Target, arginine--tRNA ligase from Bacteroidota (possibly one domain of it): MAAKEKSLIKLLYDYPTTVELAAQNLSPAMIANYVYDLAKEFNQFYQEITILKEEDSGKRTFRLALSEFTGNTIKSAMALLGIEVPERM
Starting binder, an antibody Fv with a heavy chain (HC) and a light chain (LC): VH: QVQLVQSGSELKKPGASVKVSCKASEYTSTFQFFNWVKQAPGQGFEWMGWIETRKGDLTYAQGFTGRFVFSLDTSVSTAYLQISSLKAEDTATYYCANRDLLGYFYWGQGTTVTVSS VL: DVVMTQTPPSLPVNPGEPASISCRSSQSDPVLQRLIILHWYLQKPGQSPQLLIYKASNRASGVPDRFSGSGSGTDFTLKISWVEAEDVGVYFCSQLLLFDLTFGGGTKLEIK

Structure prediction before any mutation:
Amino acid sequence: MAAKEKSLIKLLYDYPTTVELAAQNLSPAMIANYVYDLAKEFNQFYQEITILKEEDSGKRTFRLALSEFTGNTIKSAMALLGIEVPERM
Amino acid sequence: QVQLVQSGSELKKPGASVKVSCKASEYTSTFQFFNWVKQAPGQGFEWMGWIETRKGDLTYAQGFTGRFVFSLDTSVSTAYLQISSLKAEDTATYYCANRDLLGYFYWGQGTTVTVSS
Amino acid sequence: DVVMTQTPPSLPVNPGEPASISCRSSQSDPVLQRLIILHWYLQKPGQSPQLLIYKASNRASGVPDRFSGSGSGTDFTLKISWVEAEDVGVYFCSQLLLFDLTFGGGTKLEIK
């Protein structure tokens, strides 16, 4: 498993705990930090994997699933930030 | 509500340097991304990259990886664009545009840099 | 690199007539397409850009309801239900995808 795949999986694994801690601490900054790190790792993953091209169907299927899950997690974290910050202006 | 105030316009000779400042009127508790955008006379917008306020991470767009340097002074909520070895093609209005993670943008008033011999 | 294609480049319109401006992203990946954040701006002569529509369809504060935005994925549209003289200027879209910002080429709206 490539290093960038491992990094994404770790961040995805940590998401429920991060949300729980952010809620306990009333800290939108924790969600903001998380989504920044996840989006940065996802951007690096996408650049590396896209440049290298997928090799076999098994690896391609896993990487597509990982991409889908990461994208959904980013959307979820962004929505949480929108709920906590929309009236700050 | 958020205002970005940029330094005044500059007239420079080829080979000189310029440093444009962009001060934010408010600090938020979330990430702020200071984007720099170039608009040559009569042209559209070119994104130059960004620098963010949490760690000072930055990205330069393709074509802006050489003579262009972004920096921050968080103590005064100010971002800087420095352009070295100025060329005639650097003549443009440079905007800072600030965004947060939700993608909202507010633009500075622009700083016109004119490079002529 | 992702390109934003904006059409038309010039839009002469009679006062009171509708106007429509299109932006299309070259992003081909369905996951990334769903993460595109698209804004519409108006730059009047001698001014900095002002936000009209954020996140494809939300009007910014103070923007008349004759302005509307729609679209998702790669295809986005700005509509003006009826054009007024004060609407003259250059309209452009911006695409934010993760951290990359791309601008459409602009549409110069003029009164005929």

The target enzyme joins arginine to its matching tRNA. The modelled site lay mostly on its helices. Target Y36, F42, I74 and M78 offered greasy or aromatic surface, while D37, K40, E68 and K75 placed charges around it. In the starting model, HC covered the stretch around target A32 to K40, with F31, F33, E52, R54 and D57 near Y36. LC covered the stretch from A39 to Y46 and reached E68, I74 and K75, largely through V31, L32, L35, L98 and F99. Residue numbers simply count along each chain, so they differ from standard antibody numbering. The reported gains, losses and ties, like the structures themselves, were all calculated and never measured. Each variant was compared with the best design so far, called the baseline.

The LC L98->Y variant, altered in the third LC loop, was compared with the baseline. Its predicted binding was judged far worse, so the baseline stayed. L98 had packed on target F42 and N43. With Y98, the model could not settle on a reliable placement, so no new contacts could be read. A likely reason is that tyrosine is bulkier than leucine and carries a polar hydroxyl, which suited this greasy spot poorly.

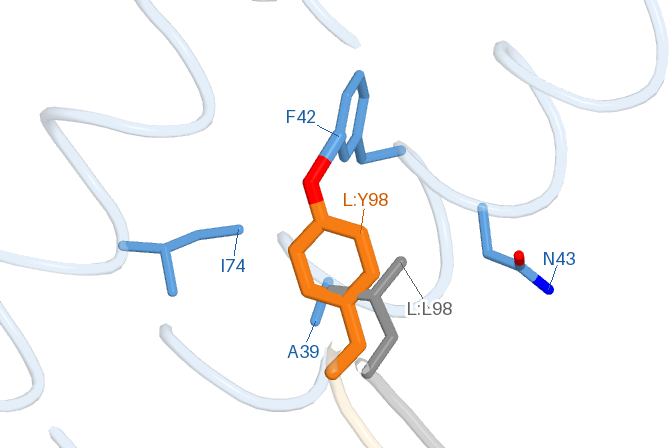
LC L98->Y, with the old side chain in gray, the new one in orange and target residues A39, F42, N43 and I74 in blue. Here and below, any dashes link polar atoms that lie close in one sampled model; some don't hold up in repeat predictions, and the text doesn't count them.

Next came HC F31->S, in the first HC loop. The predicted call was no real change in binding, and the baseline was kept. F31 had packed on target A32, N33 and Y36. S31 gave up that packing, but its backbone formed a hydrogen bond to N33. The new bond may have made up for the lost aromatic surface, which suggested that the large ring was not essential here.

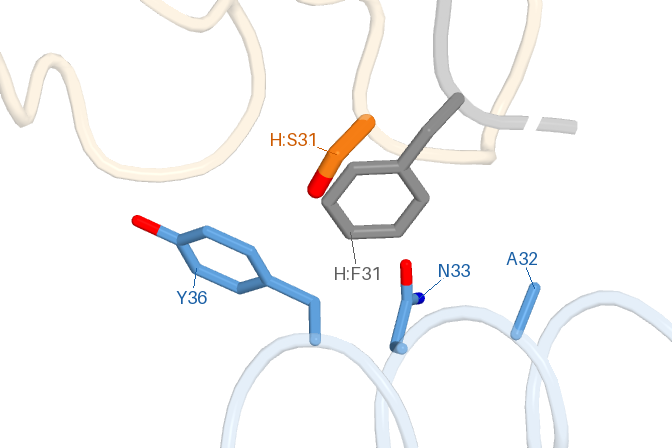
HC F31->S beside target residues A32, N33 and Y36.

With LC L98->K, back in the third LC loop, the binder was predicted to grip the target far worse, and the baseline stood. Once more the leucine's packing on target F42 and N43 was replaced by a placement too uncertain to interpret. Lysine is long and positively charged, so burying it against a greasy patch probably carried a cost. Tyrosine and lysine differ greatly, yet each put a larger side chain with a polar or charged end where a compact, fully nonpolar one had been.

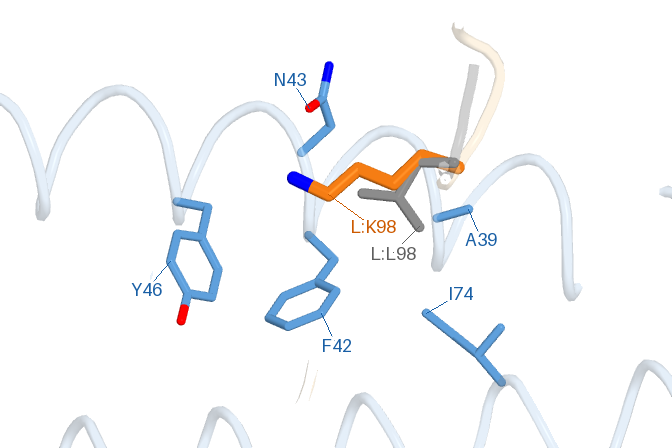
LC L98->K, laid onto the earlier design's pose, near target residues A39, F42, N43, Y46 and I74.

On the next prediction, LC L32->F, in the first LC loop, would make binding no different, and the baseline did not move. F32 packed on target F42 and Y46 just as L32 had. Around it, LC L98 moved its packing from F42 to A39 and I74, LC L35 lost F42 and K75, and HC W50 picked up Y36. Both side chains are nonpolar, which probably explains why the direct contacts survived the exchange.

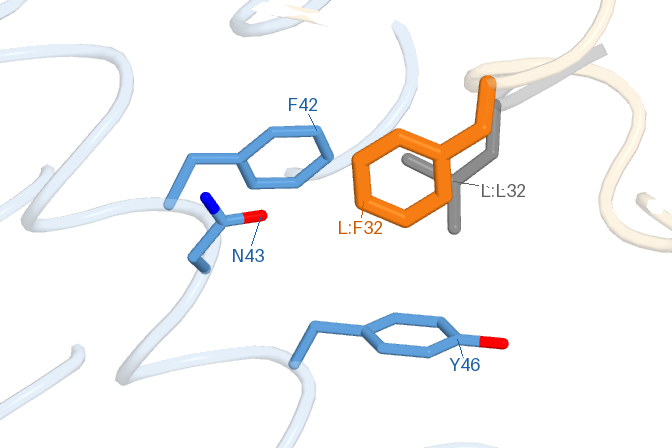
LC L32->F beside target residues F42, N43 and Y46.

The HC K55->Y variant, in the second HC loop, was then set against the baseline. Its predicted binding was judged better, and it became the new baseline. K55 had only grazed target D37, whereas Y55 packed on Y36. This came at a price, since neighboring HC R54 lost its salt bridge with D37 and its packing on Y36. The likely gain was an aromatic side chain laid against an aromatic target residue, which seemed to outweigh the weakened charge pairing.

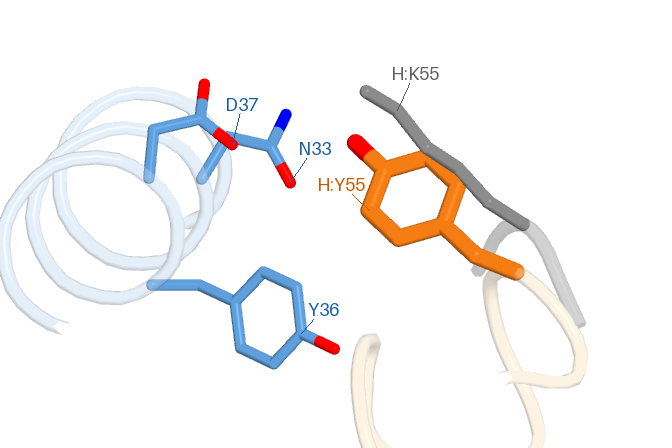
HC K55->Y near target residues N33, Y36 and D37.

Three replacements were then combined: HC D57->T + HC D100->E + LC F99->R. The predicted call was a large drop in binding, and Y55 remained in the baseline unaccompanied. D57 had made a hydrogen bond to target Y36 and a salt bridge with K40, F99 had packed on Y36, A39 and K40, and D100 had no steady contact. The new placement was too uncertain to read. Threonine removed a negative charge facing K40, while arginine brought a positive one close to it, so both changes may have hurt. The combination could not divide the blame.

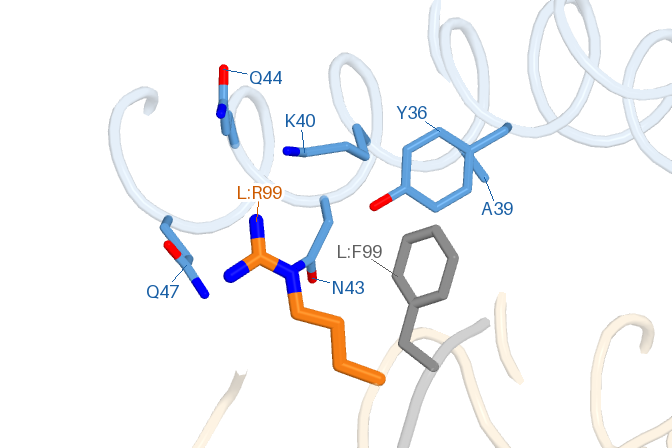
LC F99->R, from the variant that also carried HC D57->T and D100->E, laid onto the earlier design's pose near target residues Y36, A39, K40, N43, Q44 and Q47.

With LC K55->M, in the second LC loop, the binder was predicted to grip the target worse, and the baseline was retained. Neither K55 nor M55 held a steady target contact. Elsewhere, LC L32 stopped packing on target F42 and the backbone of LC R34 lost its hydrogen bond to K75, while HC T30 and Y104 gained packing on A29 and V85. The replacement removed a positive charge, but the contacts did not show why that should matter.

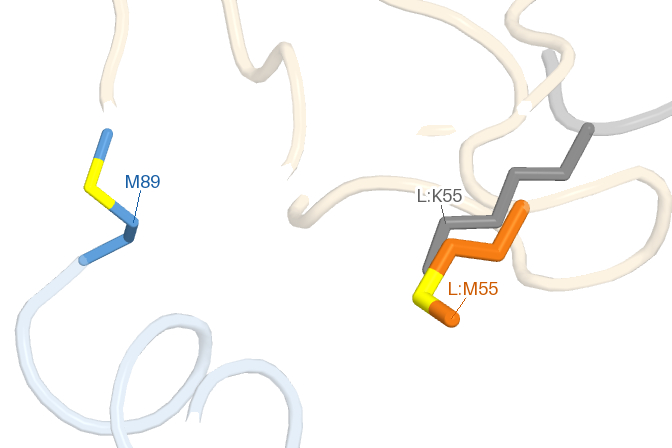
LC K55->M, with target residue M89.

On the following prediction, HC S29->H + HC R99->S + LC R34->S would make binding stronger, and all three replacements entered the baseline. H29 and S99 had no steady target contact, and nor had the residues they replaced. R34 had formed a salt bridge with target E68, a hydrogen bond to N72 and a backbone hydrogen bond to K75, while S34 only brushed K75. LC L35 regained its packing on K75, and HC T30 packed on A29. Losing so many polar contacts without a predicted penalty was surprising. One possibility is that arginine's positive charge sat poorly near K75, but no variant tested the three replacements separately.

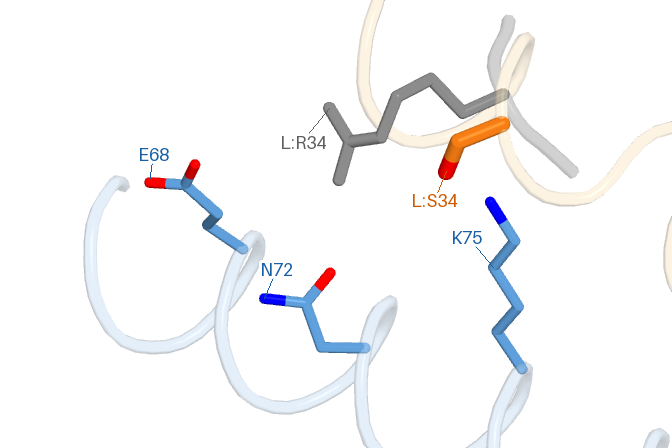
LC R34->S, from the variant that also carried HC S29->H and R99->S, near target residues E68, N72 and K75.

The HC E52->F variant, in the second HC loop, was weighed against this baseline. Its predicted binding was judged far worse, and the baseline was unchanged. E52 had barely reached target Y36, and F52 packed on it fully. Against that, HC F31 lost Y36, HC T30 lost A29 and LC F99 lost K40. The direct contact improved while the prediction collapsed, so added packing alone was a poor guide. Losing glutamate's negative charge may have mattered, though the contacts did not prove it.

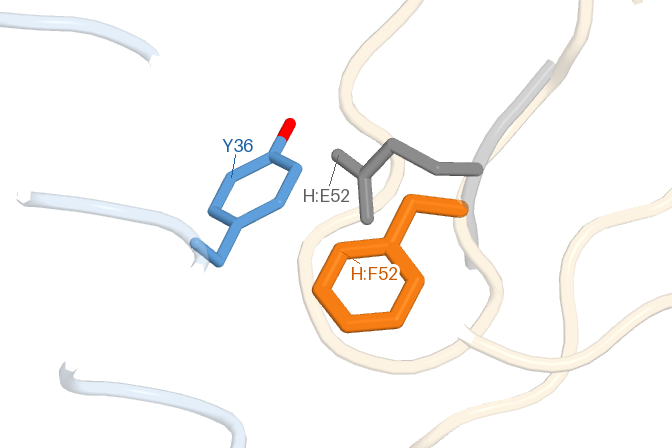
HC E52->F beside target residue Y36.

Next was a trio on HC: F31->H + E52->F + Y104->N. The predicted call was again a severe loss of binding, and the baseline held. The whole binder shifted on the target. F52 packed on Y36, but H31 lost the contacts F31 had made with A32, N33 and Y36, and N104 lost Y104's packing on P86. E52->F had already been predicted far worse alone, so it probably contributed much of the drop. The shares of the other two remained unknown.

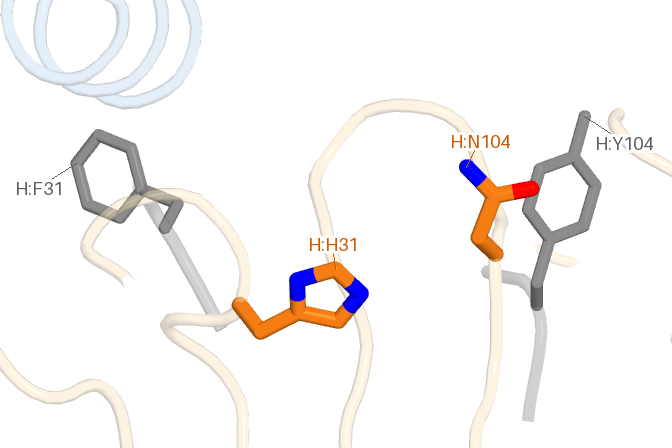
HC F31->H and Y104->N, from the variant that also carried E52->F, with the old binder laid onto the new pose and no target residue close enough to be drawn.

With HC F31->H alone, the binder was predicted to grip the target about the same, and the baseline stayed in place. H31 kept the packing on target Y36 but gave up A32 and N33. HC R54 gained a salt bridge with D37 and a hydrogen bond to the backbone of N33, while HC T30 lost A29 and HC L101 lost L81. The gains by R54 may have balanced the losses. As with serine before it, a smaller and more polar residue was tolerated here.

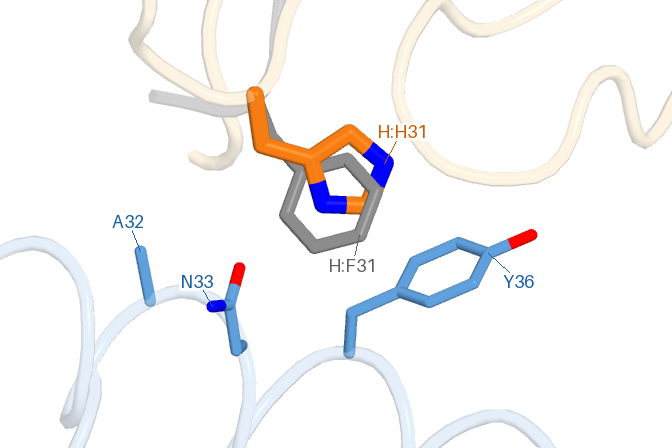
HC F31->H near target residues A32, N33 and Y36.

On the prediction that followed, HC T30->E + HC Y55->P + LC Y54->L would make binding weaker, and none of the three was adopted. T30 had packed on target A29, Y55 on Y36 and LC Y54 on P86, and all three contacts vanished. HC R54 also stopped packing on N33, although HC E52 gained a hydrogen bond to Y36. Proline has no aromatic ring to lay against Y36, which fits the earlier benefit of tyrosine at HC 55. Even so, the loss belonged to the set rather than to any one member.

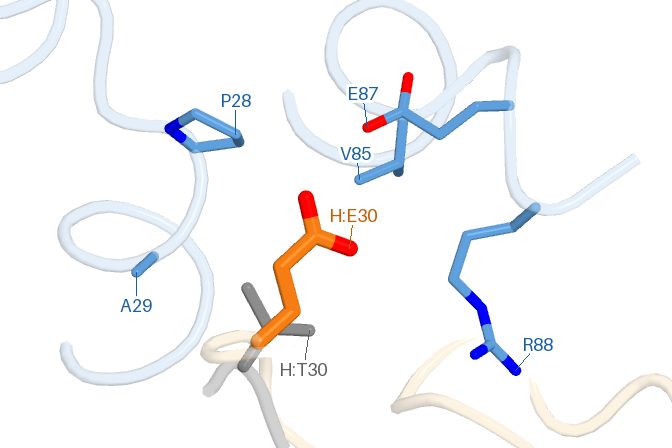
HC T30->E, from the variant that also carried HC Y55->P and LC Y54->L, near target residues P28, A29, V85, E87 and R88.

The HC L101->I variant, in the third HC loop, was compared with the baseline. Its predicted binding was judged equivalent, and L101 stayed. Leucine had packed on target A32, Y36, M78 and L81, while isoleucine kept Y36 and added V35. Nearby, LC I37 picked up M78, so that target residue was still covered. The two side chains are equally greasy and close in size, which probably explains the tie.

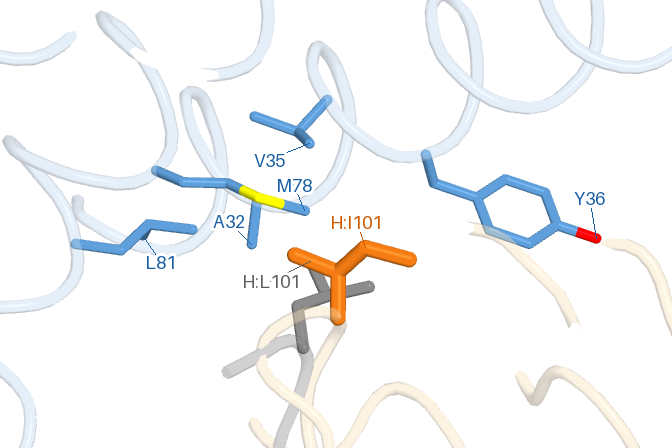
HC L101->I among target residues A32, V35, Y36, M78 and L81.

Next, LC F99->I, in the third LC loop. The predicted call was improved binding, and I99 joined the baseline. Isoleucine kept phenylalanine's packing on target Y36, A39 and K40 and added N43. The binder also shifted: the side chain of HC Q32 formed a hydrogen bond to the backbone of A32 and packed on it, and HC R54 regained a salt bridge with D37. HC F31 lost Y36, HC T30 lost A29 and HC L101 lost A32. A smaller nonpolar side chain may simply have fitted this spot better.

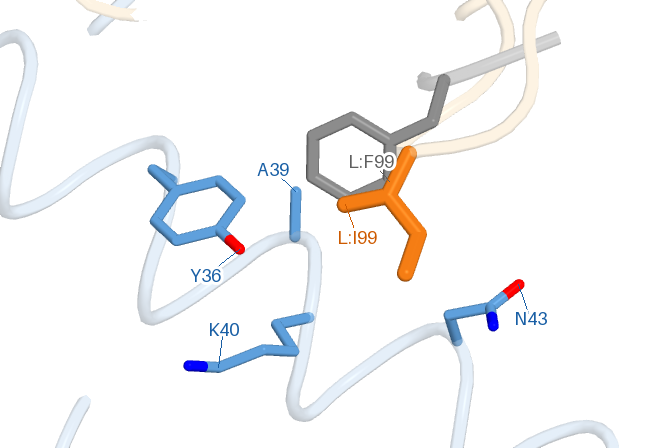
LC F99->I beside target residues Y36, A39, K40 and N43.

With HC F31->H repeated on this new baseline, the binder was predicted to grip the target worse, so F31 was kept. F31 no longer had a steady target contact, whereas H31 packed on Y36. HC Q32, however, lost both its hydrogen bond and its packing at A32. The same replacement had been neutral before I99 arrived, so its effect depended on the surrounding design. The contacts alone gave no firm reason for the drop.

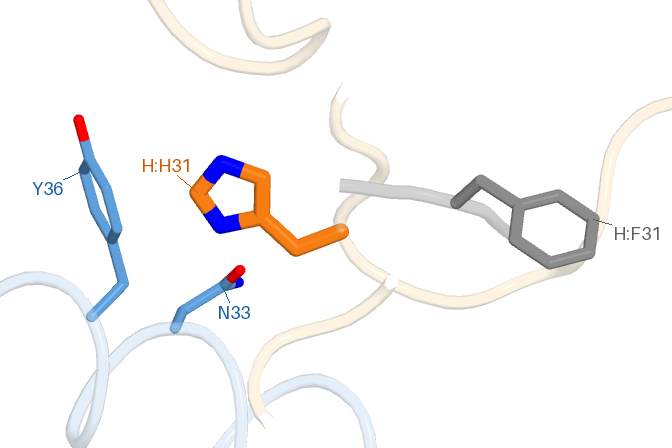
HC F31->H, with the old binder laid onto the new pose, near target residues N33 and Y36.

On the next prediction, LC L35->F, in the first LC loop, would make binding weaker, and L35 was retained. F35 packed on the same four target residues as before: F42, G71, I74 and K75. Its neighbors fared less well, as LC V31 and L32 both lost F42 and LC I37 lost M78. The larger ring may have crowded them, even though its own contacts looked intact.

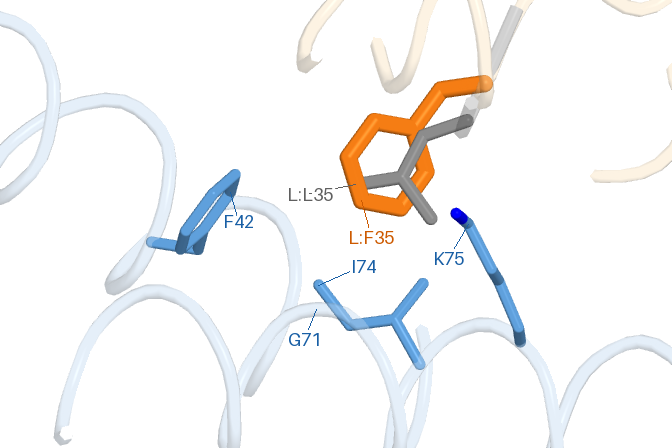
LC L35->F among target residues F42, G71, I74 and K75.

The HC F31->G variant was then measured computationally against the baseline. Its predicted binding was judged equivalent, and the baseline stood. Neither F31 nor G31 had a steady target contact, so removing the side chain cost little directly. HC Q32 again lost its contacts with A32, and LC D29 lost its hydrogen bond to Y46. Since losing Q32's contacts came without a predicted penalty here, that loss alone could not explain the weaker histidine variant.

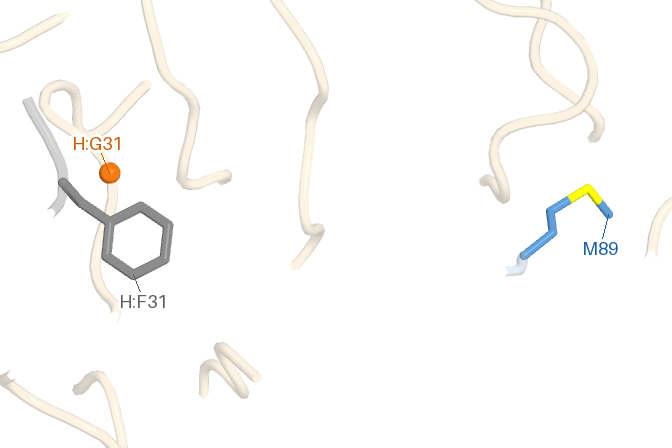
HC F31->G, with target residue M89.

The best design overall was therefore the baseline set by LC F99->I. It carried HC S29->H, K55->Y and R99->S with LC R34->S and F99->I, and it was predicted to bind far better than the start.

Final binder, HC and LC: VH: QVQLVQSGSELKKPGASVKVSCKASEYTHTFQFFNWVKQAPGQGFEWMGWIETRYGDLTYAQGFTGRFVFSLDTSVSTAYLQISSLKAEDTATYYCANSDLLGYFYWGQGTTVTVSS VL: DVVMTQTPPSLPVNPGEPASISCRSSQSDPVLQSLIILHWYLQKPGQSPQLLIYKASNRASGVPDRFSGSGSGTDFTLKISWVEAEDVGVYFCSQLLLIDLTFGGGTKLEIK

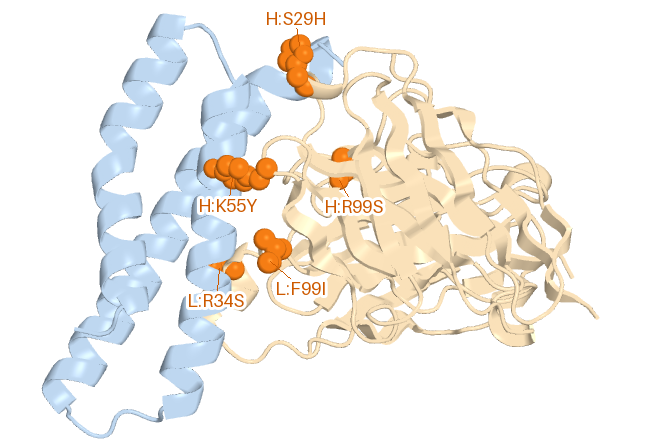
The whole final complex, with the target in pale blue, the binder in pale orange and the side chains that differ from the start as orange spheres.

Taken together, the predictions favored a binder that set greasy side chains against the target's helices and kept a few well-placed charges at the edge. On LC, position 98 favored leucine against target F42 and N43, and both tyrosine and lysine were predicted to be very costly. Position 99 favored a compact nonpolar residue, with isoleucine ahead of phenylalanine near Y36, A39, K40 and N43. Arginine there appeared only in a failing set, so it was suspect rather than proven harmful. Position 35 favored leucine over the larger phenylalanine, while position 32 accepted either.

On HC, position 55 favored tyrosine against target Y36. Position 52 favored glutamate, even though phenylalanine made more contact. R54 facing D37 and D57 facing K40 offered sensible charge pairs, although R54's pairing came and went and D57 was changed only in company. Position 101 accepted leucine or isoleucine. Position 31 was forgiving, but histidine's result changed with the design around it.

The predictions advised against polar or charged replacements at LC 98, extra bulk at LC 35 and trading away the charge at HC 52 for packing. LC K55 was also better left alone, for reasons the contacts did not reveal. The benefit of HC H29 and S99 with LC S34 belonged to the trio until each could be tested alone.